# Fitting a small helical binder to nicotinamidase

A proline sits in a helix on the surface of nicotinamidase, offering its nonpolar ring to any partner that comes close. Around it lie an alanine, valines and a glutamine, with mostly acidic side chains farther out. This patch is our target.

Here is the target sequence: MAKTAVILVDMLNDFVTGALTCERAVAIVPQLEKLVAEARKKDVTVIYSNDSHLKGIDRELELWGDHAIAGTPGAEVIPELTPQEGDFVIPKRRYSGFFQTDLQLLLDELGIERLVITGLHAHMCVRHTTADAYYWGYEIVVPKDATDSFTEEDYIYGINYLKDVYGAQITTVDEVVKTF

And here is our starting design, a minibinder of 68 residues: MKEVEKVLEPDDTPLEAVEKMEKFYEEKVKEADKRISEGSDEDLDDLRKYDAYIYYLRKAKKWLEENQ

Co-folded model of the target and the binder:
């Protein structure tokens, strides 16, 4: 089996219940609880790729308004998915979890070959993180029940784009955990 | 009559009621997951609905455990 990491993108208070909340974000939480529990049980690496913005500095804030400000509760992972000992937390300031972060270095040092990419949002940070994963040559798996977008239209666009442009294997949490 | 109400008993405590409802929706999610794996897009909407219910039920359960 390919050495696997699970990446949770932006499962932060501000994206689930806070400044950029939407009802769709809440609905992926139980599937992610299941996914990370199974990953940890099987010693599959768990990585959190988290927005961590510098107030008054980061360009993204001009477009979306203040959210996920570094050092505030809004930038913390939601309680249901609290990082555990042995997990990795990689802050990001742009959409992609790879862009100018330690993510690629970590994955390389751990010998990771396969990424299960999850979280928010399928058409934004998840999509851009998947683009970089493709450029680096990772095998890419996206459980469609562990990611979502602000609207159904954006979700469908995002999922199809990941599949058609980056060759992501679209699956479910129940199916991917069988591969751990 | 709503299907989830059938799992409740008149003498359930609030915590027992929440736990039964959580379990009921966990089974509905399991059923939806199976059909989604078989190619059904229709069941994704049901899955999201049931998972949202589970999310809020787990919040209620945690509160009840800490305050009763």

The binder meets the target with its second and third helices. Every structure and outcome we discuss comes from a prediction model, and none is a laboratory measurement. We compare each variant with the baseline, the best design up to that point.

## Val29Asn

We begin at the edge of the interface, where the binder's Val29, in helix 2, only grazes the target's Gln31. It becomes asparagine.

Predicted binding is much weaker, and the model cannot place the binder reliably. So faint a contact hardly explains that. Perhaps valine supports the binder's own fold in a way that a polar amide cannot.

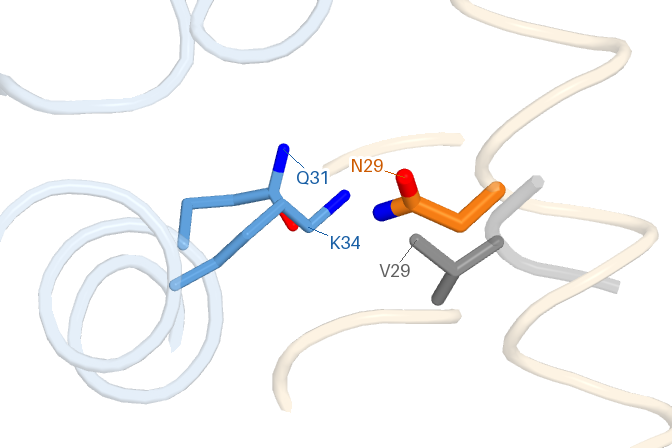
Val29Asn beside the target's Gln31 and Lys34, with the old side chain gray, the new one orange and target residues blue. Dashes in these pictures mark polar contacts in a single prediction; some don't hold up in repeat predictions, and the text doesn't count them.

## Leu44Val + Tyr55Gln + Arg58Lys

Now we move to helix 3. The binder's Leu44 rests against the target's Tyr155, Tyr55 covers the target's Val26, Val29, Pro30 and Glu80, and Arg58 forms a salt bridge with the target's Glu33.

Computed binding goes down sharply, leaving no dependable pose. Losing an aromatic ring over a nonpolar patch is a plausible cause, but we cannot separate it from the other substitutions.

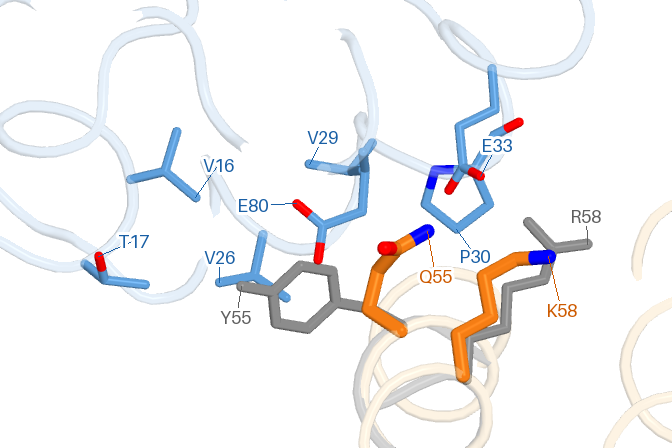
Tyr55Gln and Arg58Lys, overlaid on the baseline pose, near the target's Val26, Val29, Pro30 and Glu33.

## Asp33Arg

The binder's Asp33, in helix 2, has mixed company. It hydrogen-bonds to the target's Gln31 and pairs with Lys34, but also touches Asp174 and lies near Asp145, both negative like itself. What happens if we reverse its charge?

By the model, this variant is far less likely to bind, and its placement is uncertain. Arginine might suit the target's aspartates, but it may be too long here, and it could repel Lys34.

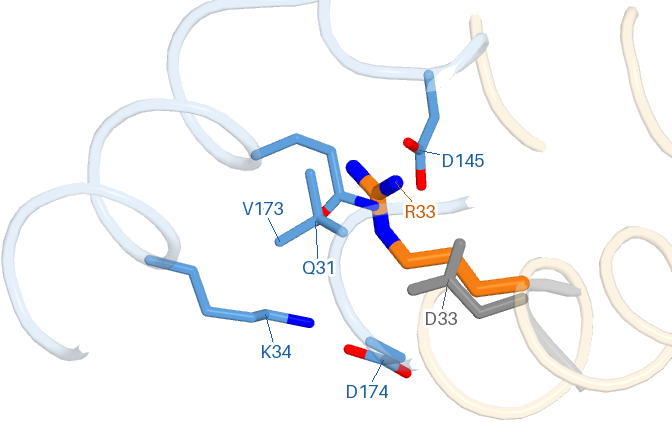
Asp33Arg, overlaid on the baseline pose, among the target's Gln31, Lys34, Asp145 and Asp174.

## Ile36Met + Leu47Asn + Arg58Ile

These substitutions span both helices. The binder's Ile36 touches the target's Thr172, Leu47 lies against the target's Asp145, and Arg58 pairs with the target's Glu33.

Together they are expected to reduce affinity greatly, and no clear complex emerges. Isoleucine cannot keep the salt bridge, and asparagine offers less nonpolar surface than leucine. Either could contribute, as could the methionine.

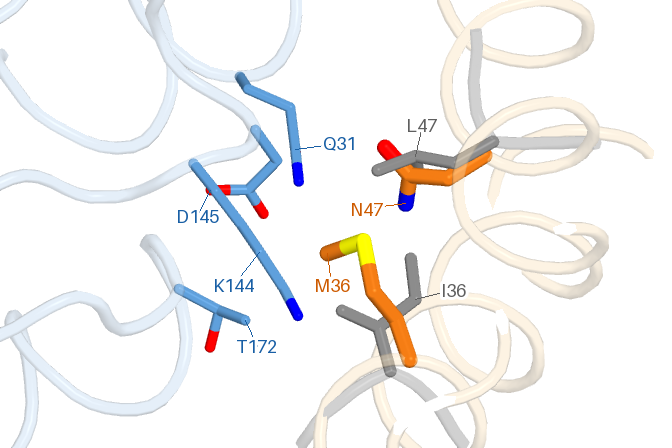
Ile36Met and Leu47Asn, overlaid on the baseline pose, near the target's Gln31, Lys144, Asp145 and Thr172.

## Asp51Glu

The binder's Asp51 sits at the center of the interface, against the target's Ala27, Pro30 and Gln31. Glutamate keeps its charge and adds one methylene group.

Modelled binding falls steeply, with no trustworthy pose. The likely lesson concerns size: where helices approach this closely, a longer side chain may have nowhere to go.

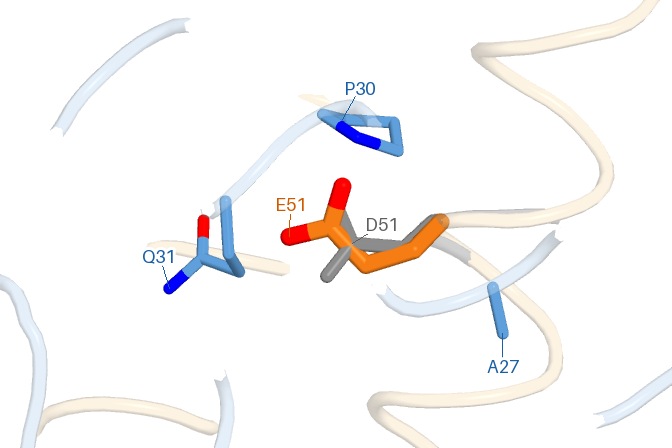
Asp51Glu facing the target's Ala27, Pro30 and Gln31.

## Val29Asn + Leu44Phe + Tyr55Ile

Here the binder's Val29, at the fringe of the target's Gln31, changes along with Leu44, which meets the target's Tyr155, and Tyr55, which spreads over the target's Val26, Val29, Pro30 and Glu80.

Predicted binding is far weaker, and the binder finds no settled position. Val29Asn does that by itself, so we learn little about the other two substitutions.

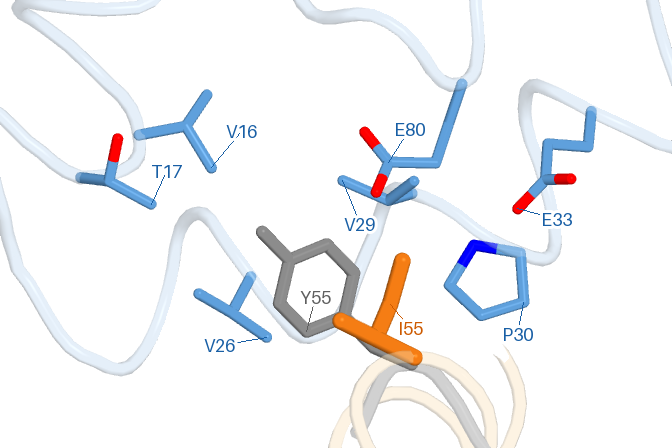
Tyr55Ile, overlaid on the baseline pose, near the target's Val26, Val29, Pro30 and Glu80.

## Ala52Val

The binder's Ala52, in helix 3, touches only the target's Ala27. Valine adds two methyl groups.

This substitution is expected to enhance affinity, and the variant becomes our baseline. Val52 reaches the target's Glu23 and Val26 as well as Ala27, suggesting that it fills space alanine leaves empty. The binder's Asp51 also gains a hydrogen bond to the target's Gln31, while Asp33 loses its own. The binder's Ile36 and Arg48 ease away from the target's Thr172 and Tyr155, respectively.

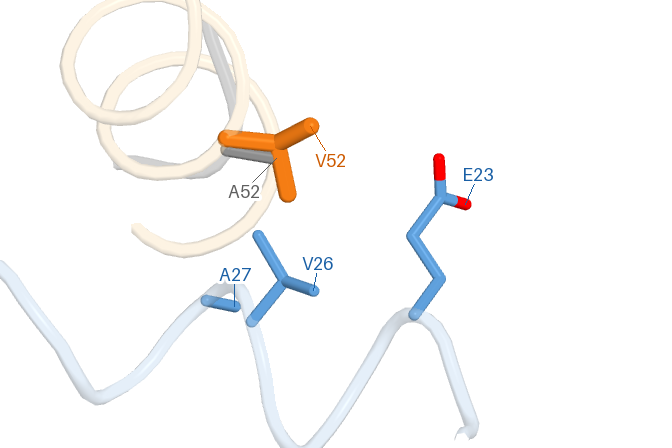
Ala52Val beside the target's Glu23, Val26 and Ala27.

## Ile36Leu

In this baseline, the binder's Ile36 merely brushes the target's Lys144 and Thr172. Leucine has the same atoms, branched differently.

Computed binding goes down. Leu36 does settle against Lys144, but the binder's Asp51 trades its hydrogen bond to the target's Gln31 for simple contact, and Val52 loses the target's Val26. In this setting, a gain at the edge may come at the center's expense.

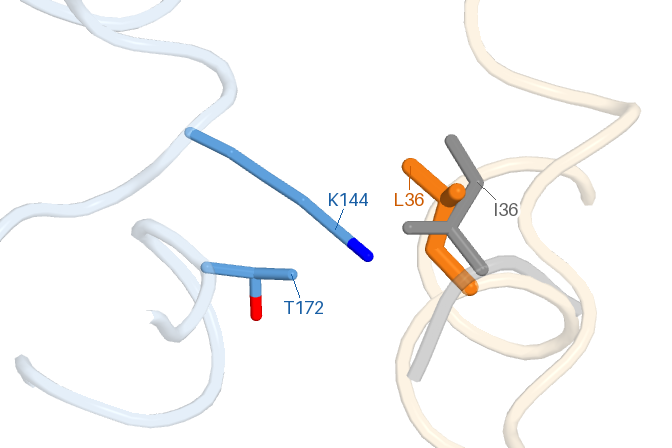
Ile36Leu next to the target's Lys144 and Thr172.

## Asp33Glu + Ile54Thr + Arg58Ile

The binder's Asp33 pairs with the target's Lys34, close to Asp145 and Asp174. Ile54 leans on the target's Pro30, and Arg58 bridges to the target's Glu33.

The model finds this variant much less likely to bind and gives it no firm orientation. It retains a negative charge near acids, makes the proline's partner more polar and removes a salt bridge. We cannot say which matters most.

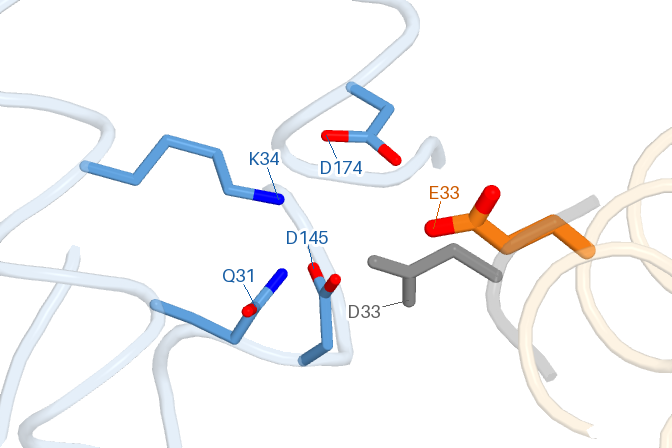
Asp33Glu among the target's Gln31, Lys34, Asp145 and Asp174.

## Val29Ile + Asp33Glu + Arg58Gln

The binder's Val29 skims the target's Gln31, while Asp33 and Arg58 form salt bridges with the target's Lys34 and Glu33, respectively.

Expected affinity drops a long way, and the pose is unresolved. Like the previous variant, this one lengthens the acid at 33 and neutralizes 58. Both changes are suspects, though neither is tested alone.

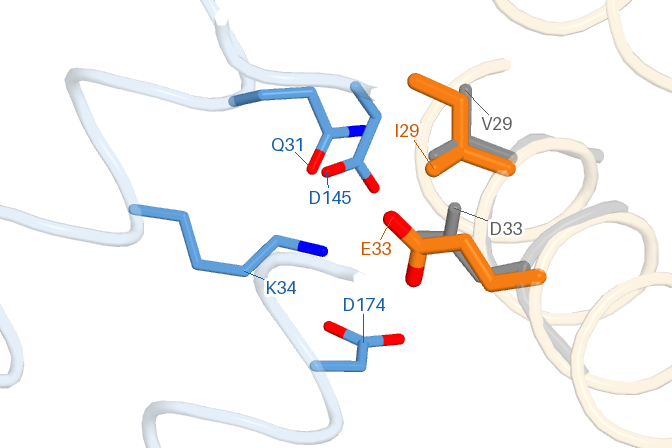
Asp33Glu and Val29Ile, overlaid on the baseline pose, near the target's Gln31, Lys34, Asp145 and Asp174.

## Ile54Leu

Next we exchange one isomer for another at the binder's Ile54, whose partner is the target's Pro30.

Predicted binding is much weaker, with no convincing placement. Both residues are nonpolar, so shape probably matters, either against the proline ring or within the binder itself.

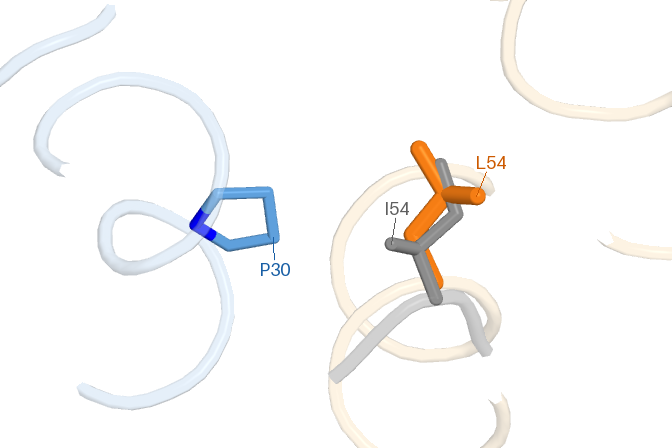
Ile54Leu facing the target's Pro30.

## Asp33Glu + Val52Thr + Lys59Gln

The binder's Asp33 sits by the target's Lys34, Asp145 and Asp174. Val52 contacts the target's Glu23, Val26 and Ala27, and Lys59 forms a salt bridge with the target's Glu80.

Computed binding goes down heavily, and the model cannot settle on a complex. Threonine puts a hydroxyl into a largely nonpolar contact, and glutamine gives up a charge pair, but Asp33Glu could also be responsible.

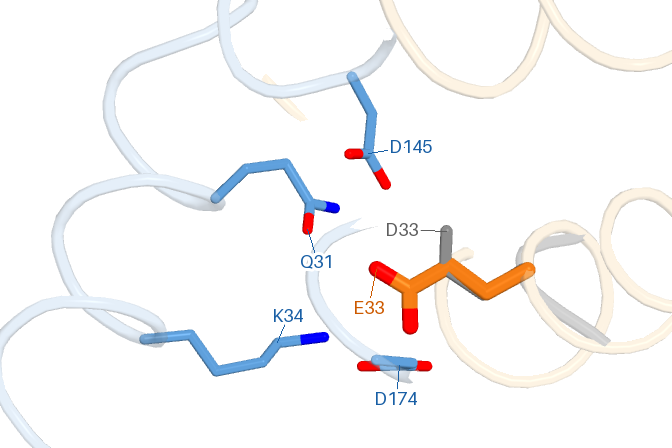
Asp33Glu, overlaid on the baseline pose, near the target's Gln31, Lys34, Asp145 and Asp174.

## Glu5Leu + Thr13Asn + Asp51Asn

The binder's Glu5, in helix 1, and Thr13, in a loop, make no lasting contact with the target. Asp51 touches the target's Ala27 and Pro30 and hydrogen-bonds to Gln31.

Predicted binding is stronger, so all three substitutions enter the baseline. Asn51 keeps those interactions and adds a hydrogen bond to Ala27's backbone. Its amide can donate to a carbonyl, as a charged aspartate cannot, without glutamate's extra length. That is an attractive explanation, although the distant substitutions, still clear of the target, may contribute.

Elsewhere, the binder's Asp33 regains its bond to the target's Gln31, and Ile36 and Arg48 meet the target's Lys144 and Arg24, respectively.

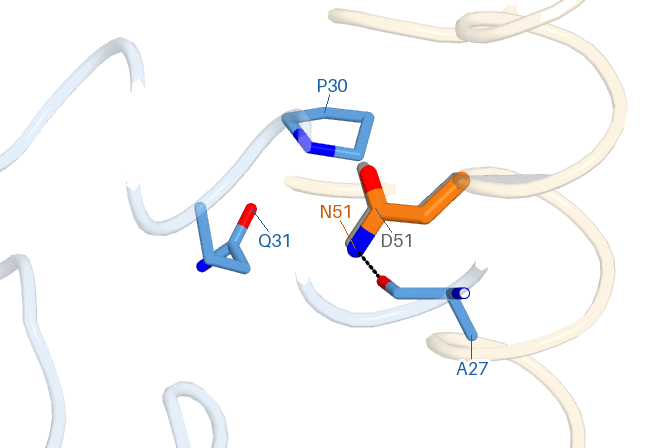
Asp51Asn against the target's Ala27, Pro30 and Gln31.

## Ile36Leu with Asn51 present

The binder's Ile36 now rests on the target's Lys144, and we put leucine into this altered setting.

Computed binding is essentially unchanged, and the baseline keeps isoleucine. Leu36 touches the target's Lys144, Asp145 and Thr172. The binder's Leu44 also reaches Asp145, while Arg48 loses the target's Arg24. This time the central hydrogen bonds survive, which may be why leucine is tolerated.

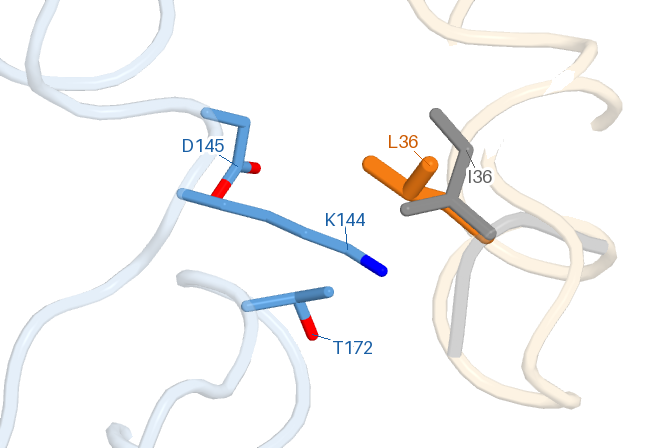
Ile36Leu beside the target's Lys144, Asp145 and Thr172.

## Ser37Thr + Leu44Glu + Asn51Pro

The binder's Ser37 hydrogen-bonds to the target's Thr172, and Leu44 contacts the target's Tyr155. Asn51 lies against the target's Pro30 and bonds to Ala27 and Gln31.

This combination is far less likely to bind, by the model, and has no reliable pose. Proline cannot make asparagine's hydrogen bonds and tends to break helices, while glutamate brings negative charge to an acidic region. Their individual effects remain unknown.

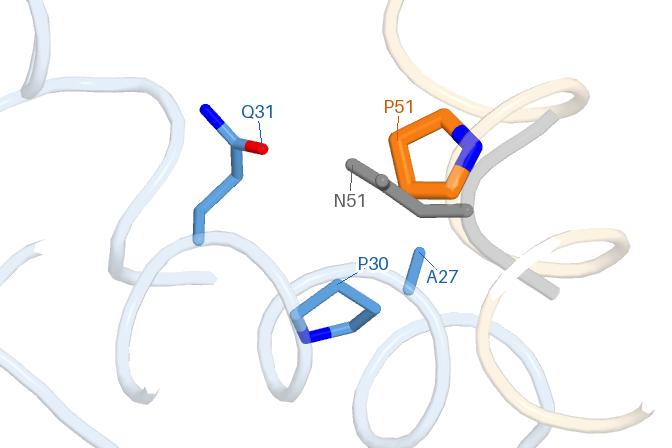
Asn51Pro near the target's Ala27, Pro30 and Gln31.

## Asp33Ser

The binder's Asp33 still bonds to the target's Gln31 and pairs with Lys34, close to the like charges of Asp145 and Asp174. Serine is smaller and neutral.

Computed binding goes up, and we carry Ser33 forward. It gives up the Gln31 and Lys34 interactions and hydrogen-bonds to Asp174. A short hydroxyl side chain probably relieves repulsion without bringing arginine's bulk or positive charge.

The binder's Leu44 also gains contact with the target's Asp145, while Ile36, Arg48 and Tyr55 lose the target's Lys144, Arg24 and Glu80, respectively.

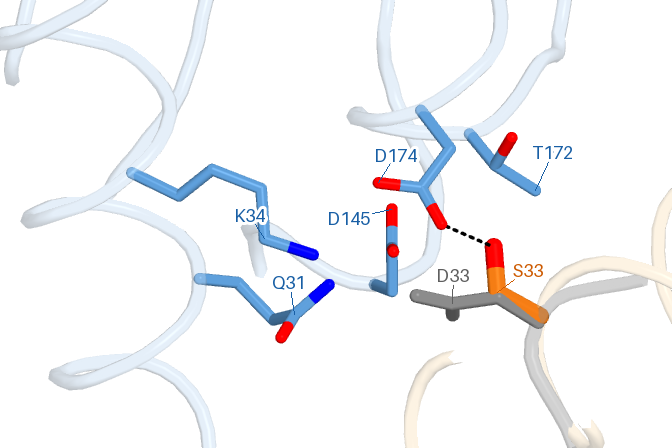
Asp33Ser among the target's Gln31, Lys34, Asp145, Thr172 and Asp174.

## Val29Ala + Leu44Ala + Lys59Val

Three binder side chains shrink: Val29, just within reach of the target's Gln31; Leu44, against the target's Asp145 and Tyr155; and Lys59, paired with the target's Glu80.

The substitutions are expected to reduce affinity severely, and the binder's position becomes doubtful. Lost nonpolar contact and a lost salt bridge could both play a part.

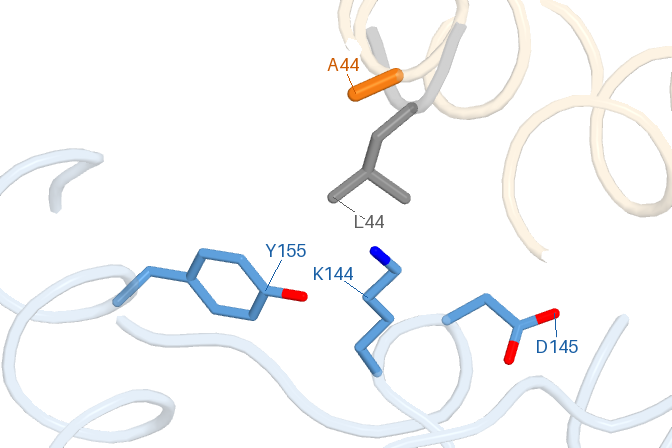
Leu44Ala, overlaid on the baseline pose, near the target's Lys144, Asp145 and Tyr155.

## The resulting design

Our best design carries Glu5Leu + Thr13Asn + Asp33Ser + Asp51Asn + Ala52Val. Its predicted binding is far stronger than the starting design's, and the model is confident of its interface.

Here is its sequence: MKEVLKVLEPDDNPLEAVEKMEKFYEEKVKEASKRISEGSDEDLDDLRKYNVYIYYLRKAKKWLEENQ

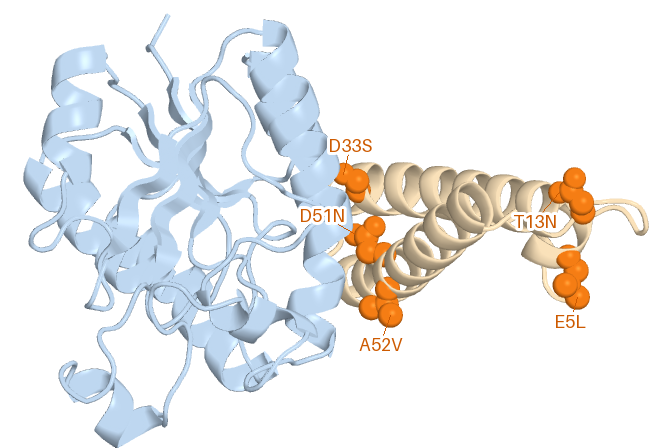
The whole final complex, with the target pale blue, the binder pale orange and side chains that differ from the start as orange spheres.

## What this target wants

At the center, the predictions favor a close fit between binder helix 3 and the target's stretch from Glu23 to Gln31. That means a short amide at binder position 51, valine at 52 and isoleucine at 54 against the target's Pro30. The binder's Tyr55 covers the target's Val26 and Val29, and Leu44 and Leu47 add contact around the target's Asp145, though none is tested alone.

Around that center, the favored design meets charge with opposite charge. The binder's Arg48 pairs with the target's Asp148 and Glu152, Arg58 with Glu33, Lys59 with Glu80, and Asp41 with Lys144. On helix 2, it uses small hydroxyl side chains at 33 and 37 to bond to the target's Asp174 and Thr172.

The predictions argue against a long, charged side chain at binder position 33 or 51, asparagine at 29 and leucine at 54, and they show no benefit from leucine at 36. Every variant that alters the binder's Arg58 or Lys59 also fares poorly, always alongside other substitutions. Above all, the predictions favor exact size and shape: on this surface, even a conservative substitution can undo the modelled complex.